# Minibinder mutations against a C_GCAxxG_C_C family protein

A loop tyrosine stands out at this site on a C_GCAxxG_C_C family protein from Flavobacteriales, beside a largely hydrophobic helical surface. The binder is a 71-residue, three-helix miniprotein. Every structure and binding effect described here is computed rather than measured.

Target sequence: MPISCASEVVKNMGGNDEEVIMASGFAGGLGLSGNACGALSAAIWMNSLRWLKNHDAKSSYTNPLATNTLKTFNEQTECEISCKKITGSCFNSIKDHAEFIKYGGCKRLMTVLAESSV

Starting binder: GLSRPQKKFKKWFDDIKEFLKNTPEMPNYYKQAMWHALAVAAGFYGVEKLQDEAAKMLDKYTDLVEEEARN

A model of the two together, with the target as the first chain:
Amino acid sequence: MPISCASEVVKNMGGNDEEVIMASGFAGGLGLSGNACGALSAAIWMNSLRWLKNHDAKSSYTNPLATNTLKTFNEQTECEISCKKITGSCFNSIKDHAEFIKYGGCKRLMTVLAESSV
Amino acid sequence: GLSRPQKKFKKWFDDIKEFLKNTPEMPNYYKQAMWHALAVAAGFYGVEKLQDEAAKMLDKYTDLVEEEARN
Repeated sequence: MPISCASEVVKNMGGNDEEVIMASGFAGGLGLSGNACGALSAAIWMNSLRWLKNHDAKSSYTNPLATNTLKTFNEQTECEISCKKITGSCFNSIKDHAEFIKYGGCKRLMTVLAESSV
Repeated sequence: GLSRPQKKFKKWFDDIKEFLKNTPEMPNYYKQAMWHALAVAAGFYGVEKLQDEAAKMLDKYTDLVEEEARN
């Protein structure tokens, strides 16, 4: 499986192989569309997966880990959410995105997102 | 009206909704988690209408997940 921002974040948050694979679809601003940050989307998704293991799904929409993740993301990106605007690119292929990540693209952002939840 | 961060969140919300719609192979438990995450995020950004929408979708997928667990 090619490396991606979303799958690496979920992996670093302790996601299992199925969760890592499922998260890969968020990459490149949601399926390479350059839209909302895939790393952010994967991180708050993973926070909710963990929440649902320990809480009734209908009991609360308050998740301190998710709130911290959103706060950290906004601090890091100056409230910019768009992958295209954050990276300056809209990736044309899984391979192009994987190379971007392999060579250090979004590394600090991915790190702070994964760490905000542990 | 909506602030600039809230408008950007609305775009994100709509993008995720479209993504989930175009990902029918994603198991219901994972869609449930994403709708819960959107409900939390909508609360963080203070967009009550989007939080209500995410909560309704969360209820739908919670019921589907519970139905699947009985099998």

Each step mutates the incumbent, the best design so far, and is compared with it.

## 1. G43K and L58F

With G43K and L58F, predicted affinity increases over the starting design. In helix 2, Lys43 packs on the target's loop tyrosine, Tyr61, and hydrogen-bonds to Thr62, where glycine made no steady contact. In helix 3, Phe58 keeps leucine's contact with Tyr61 and trades target Ala57 for Leu52. Either added reach or the larger hydrophobic face could help. Both mutations carry forward.

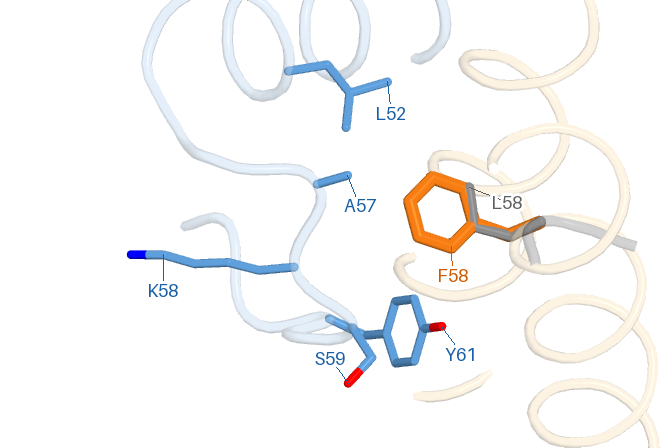
L58F near target Leu52, Ala57 and Tyr61, with the old side chain gray, the new one orange and target residues blue. Only one of the repeated predictions is pictured each time, with dashes for its possible hydrogen bonds; a bond that most other predictions lack is treated as absent in the text.

## 2. I16R and F19Y

The predicted consequence of I16R and F19Y is greatly weakened binding. Both original helix 1 residues pack on target Leu30, and neither replacement does. Arg16 instead hydrogen-bonds to the backbone of target Phe26, while Tyr19 stays on Gly25 and Phe26. Polar groups probably suit this greasy patch poorly.

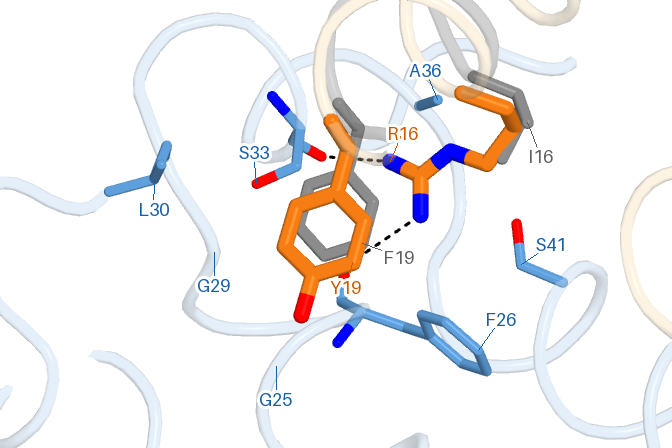
I16R and F19Y near target Gly25, Phe26 and Leu30.

## 3. W12F and A39Y

W12F and A39Y are predicted to leave the binder about as good as the incumbent, which stays. In helix 1, Phe12 retains tryptophan's packing on target Ala36, Leu40, Ile44 and Ile81, but loses Leu70 and the hydrogen bond to Ser41. In helix 2, Tyr39 touches target Tyr61 as alanine did. A smaller ring at 12 seems tolerable, unless Tyr39 compensates.

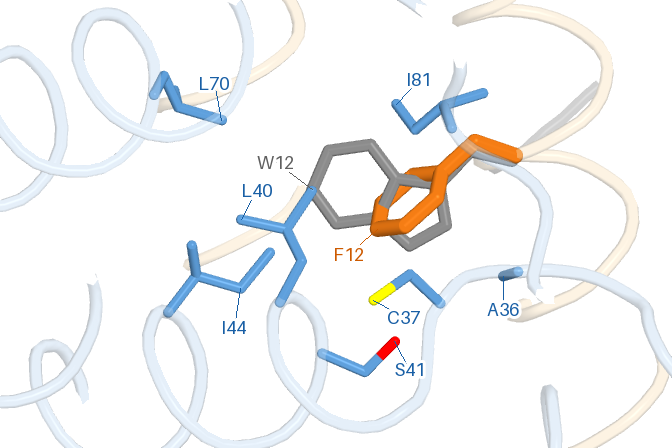
W12F among target Ala36, Leu40, Ser41, Ile44, Leu70 and Ile81.

## 4. H36I and A55W

Given H36I and A55W, the binder is predicted to bind worse. His36 in helix 2 hydrogen-bonds to target Ser48 and packs on Trp51 and Tyr61. Isoleucine cannot make that bond and packs on Ser48, Leu52 and Ser60. Trp55 in helix 3 adds target Ser60 to alanine's Tyr61 contact, while binder Ala39 and Val40 lose Tyr61. The missing bond or crowding could be responsible.

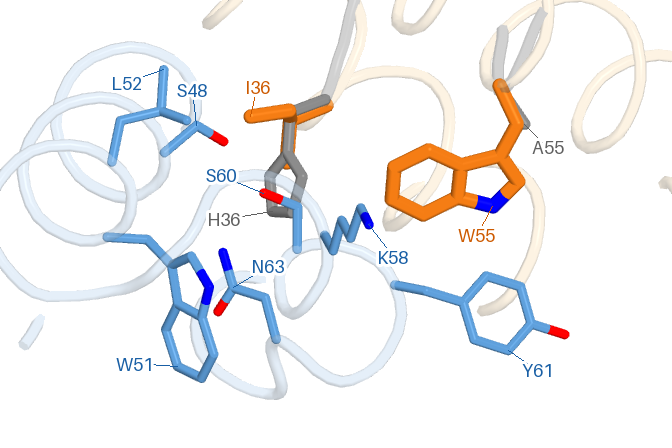
H36I and A55W near target Ser48, Trp51, Ser60 and Tyr61.

## 5. A37I and F58T

For A37I and F58T, the computed binding call is much weaker. Ala37 in helix 2 sits against target Ile44, its backbone hydrogen-bonded to Ser48. Ile37 adds packing on Ser48 and Ala66 but loses that bond, and binder His36 stops packing on Ser48, suggesting crowding. Thr58 also gives up target Leu52 and Tyr61, touching only Ala57.

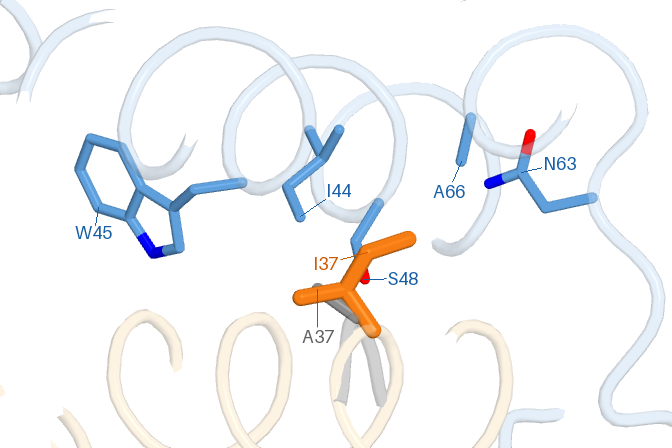
A37I near target Ile44, Ser48 and Ala66.

## 6. Y30R and A37V

Y30R with A37V sharply lowers predicted affinity. In the incumbent, Tyr30 in helix 2 hydrogen-bonds to target Glu18 and packs on Glu19, Met22, Trp45 and Leu49. The variant cannot be placed reliably, so its contacts are unknown. Losing that ring and enlarging Ala37 are both plausible causes.

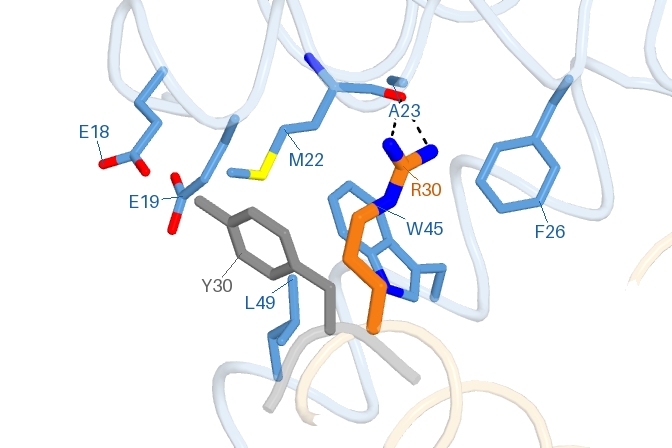
Y30R near target Glu18, Met22, Trp45 and Leu49.

## 7. D15I and Y45T

The expected result of D15I and Y45T is a large loss of binding. Asp15 in helix 1 packs on target Asn35 and hydrogen-bonds to the Ala36 backbone, whereas Ile15 merely packs on Ala36. At the end of helix 2, Thr45 makes no steady contact, losing tyrosine's hydrogen bond to target Asn74. Two polar links vanish together, so their costs cannot be separated.

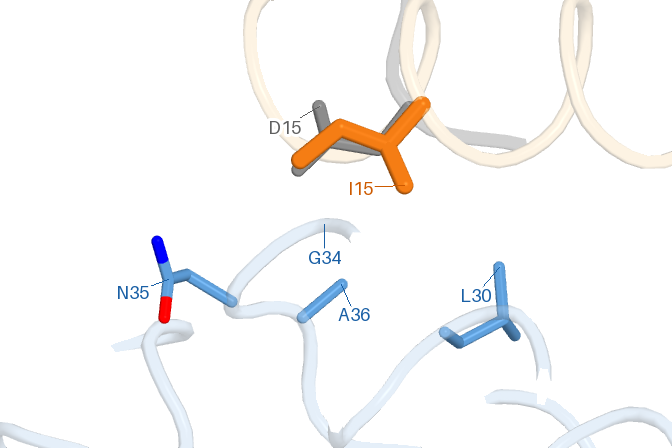
D15I beside target Asn35 and Ala36.

## 8. A37F and Q51F

A37F and Q51F are predicted to make a far poorer binder. Phe37 keeps alanine's contacts and adds target Trp45, but binder Met34 loses target Ile44. In helix 3, Phe51 packs on target Tyr61, which glutamine only grazed. Added contacts notwithstanding, a ring may be too bulky at 37, where the helices approach closely.

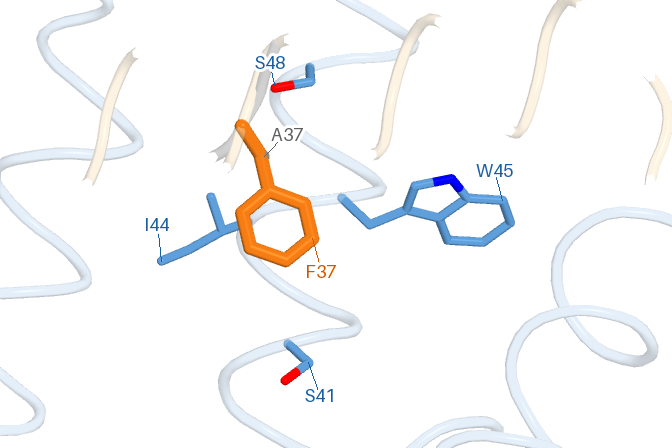
A37F near target Ile44, Trp45 and Ser48.

## 9. F19L and Q32F

With F19L and Q32F, the binder is expected to bind much as before, and the incumbent stays. Leu19 keeps target Phe26 but loses Gly25 and Leu30. In helix 2, Phe32 packs on target Leu52 just as glutamine did. A smaller hydrophobe may suffice at 19, though Phe32 could mask a cost.

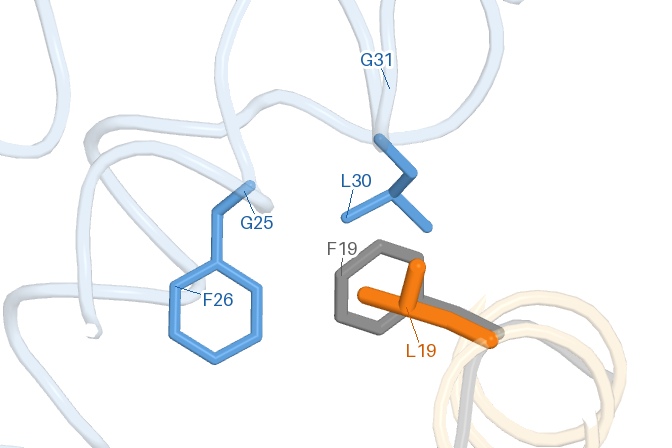
F19L near target Gly25, Phe26 and Leu30.

## 10. A33D and A55L

The modelled verdict on A33D and A55L is greatly weakened binding. Ala33 in helix 2 fits against target Ser48 and Leu49. Asp33 adds Trp45 and hydrogen bonds to Ser48 and Leu49, while binder Met26 and Gln32 lose their target contacts. Leu55 simply retains target Tyr61. Burying a carboxylate among hydrophobic residues probably costs more than the bonds repay.

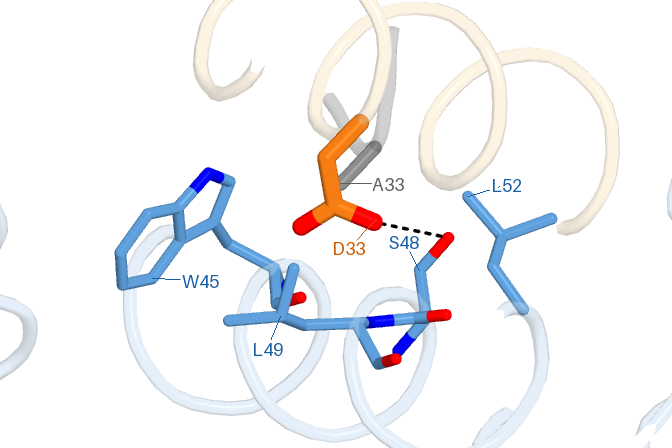
A33D near target Trp45, Ser48 and Leu49.

## 11. Y30V and A33T

Y30V with A33T decreases predicted affinity. Val30 keeps target Met22 and Trp45 but cannot reach Glu18, Glu19 or Leu49. Thr33 adds target Trp45, and binder Met26 and Gln32 again lose their contacts, as with Asp33. Both a shrunken side chain at 30 and crowding at 33 may contribute.

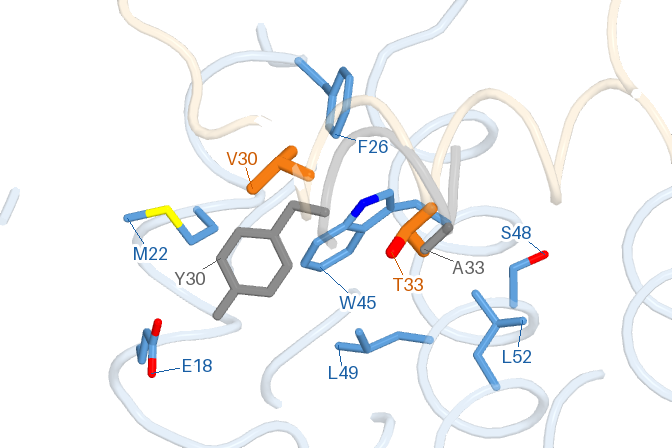
Y30V and A33T near target Glu18, Met22, Trp45 and Leu49.

## 12. F19S and F58M

The computed effect of F19S and F58M is weaker binding. Ser19 swaps packing on target Gly25, Phe26 and Leu30 for a hydrogen bond to the Phe26 backbone. Met58 keeps target Tyr61 but trades Leu52 for Ala57. Reduced hydrophobic coverage at either position could account for the decline.

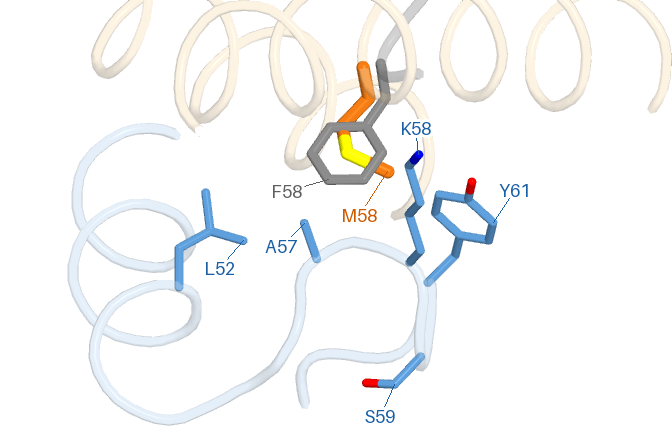
F58M near target Leu52, Ala57 and Tyr61.

## 13. Y45F and K49D

Y45F and K49D are expected to give a poorer binder. Lacking the hydroxyl, Phe45 loses the hydrogen bond to target Asn74 and only brushes it and Leu70. Position 49 in helix 3 has no steady target contact either way. The lost bond is the visible explanation, although the charge reversal could act indirectly.

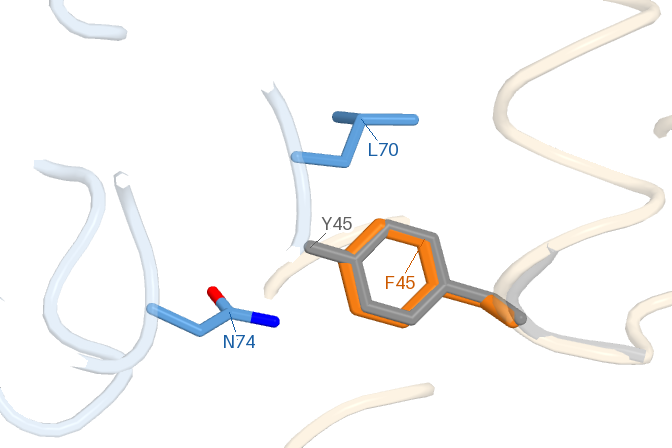
Y45F beside target Leu70 and Asn74.

## 14. F44L and Q51L

Given F44L and Q51L, the binder is predicted to bind about the same, so the incumbent remains. In helix 2, Leu44 holds target Thr67 but gives up Leu70 and Lys71. Leu51 packs on target Tyr61, and binder Lys43 gains a hydrogen bond to the target's Ser60 backbone. These changes may cancel, or each may matter little.

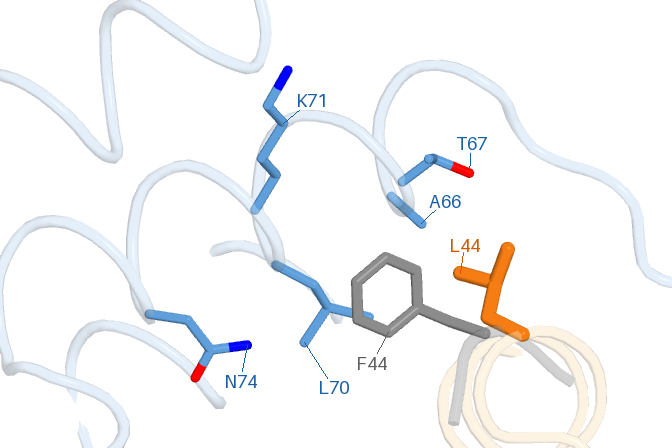
F44L near target Thr67, Leu70 and Lys71.

## 15. F19W and A37V

For F19W and A37V, the prediction is a steep drop in binding. Trp19 covers the same target residues as phenylalanine. Val37 keeps target Ile44 but loses the backbone bond to Ser48, and binder Met34 loses Ile44. Every enlargement of Ala37 has accompanied a large decline, which points to limited space, though none was tested alone.

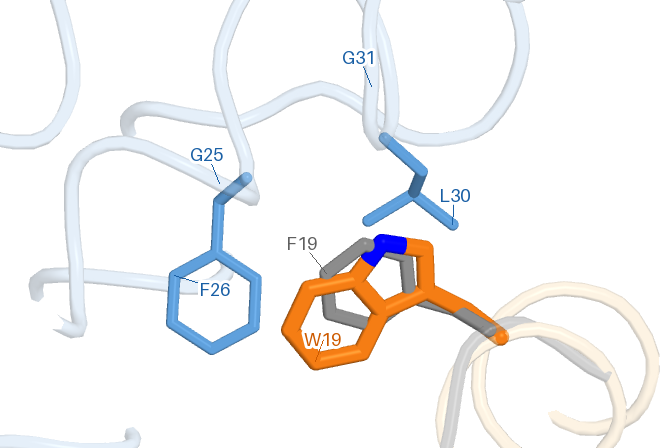
F19W near target Gly25, Phe26 and Leu30.

## 16. W12Y and A55K

W12Y with A55K raises predicted affinity. Tyr12 keeps target Ala36, Leu40 and Ile81 and, unlike Phe12, the hydrogen bond to Ser41, while releasing Ile44 and Leu70. Lys55 packs on target Tyr61 as alanine did, and binder Lys43 no longer does. Binder Ile16 gains target Ala36, and Phe58 gains target Lys58. These contacts do not clearly explain the improvement or assign it to either mutation. Both are kept.

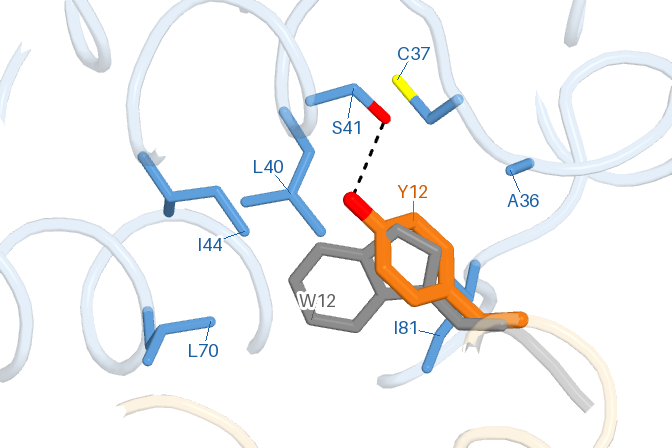
W12Y among target Ala36, Leu40, Ser41 and Ile81.

## The resulting design

The best design overall carries W12Y, G43K, A55K and L58F. It is predicted to bind better than the start, with a confidently modelled interface.

Final binder: GLSRPQKKFKKYFDDIKEFLKNTPEMPNYYKQAMWHALAVAAKFYGVEKLQDEAKKMFDKYTDLVEEEARN

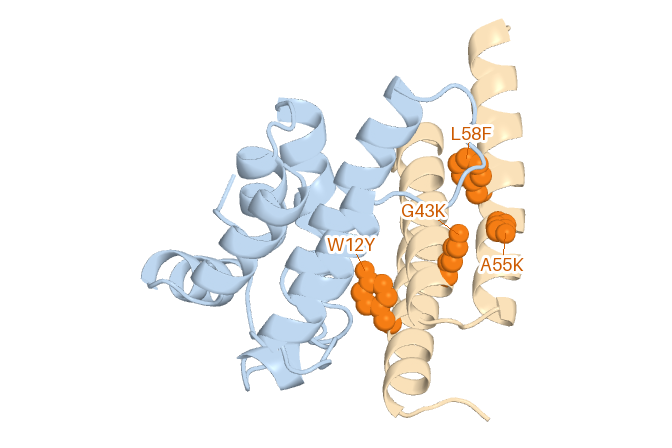
The final complex, target pale blue and binder pale orange, with side chains that differ from the start as orange spheres.

## What this target wants

Since all mutations came in pairs, single-position preferences are inferences. Along binder helix 2, the predictions favor alanine at 33 and 37, close against target Ile44, Ser48 and Leu49. They also favor side chains that combine packing with a hydrogen bond: Tyr30 to target Glu18, His36 to Ser48 and Tyr45 to Asn74.

On helix 1, they favor an aromatic at 12, with tyrosine preserving the bond to target Ser41, and Asp15 by the target's Asn35 loop. Positions 16 and 19 suit hydrophobes over target Phe26 and Leu30. Around target Tyr61, the preferred binder set is Lys43, Lys55 and Phe58, the last also reaching Leu52.

The predictions argue against bulk at 37, a larger or charged residue at 33, polar residues at 16 and 19, and removing the hydrogen-bonding groups at 15, 30, 36 and 45. Extra contacts alone are a poor guide where space is tight.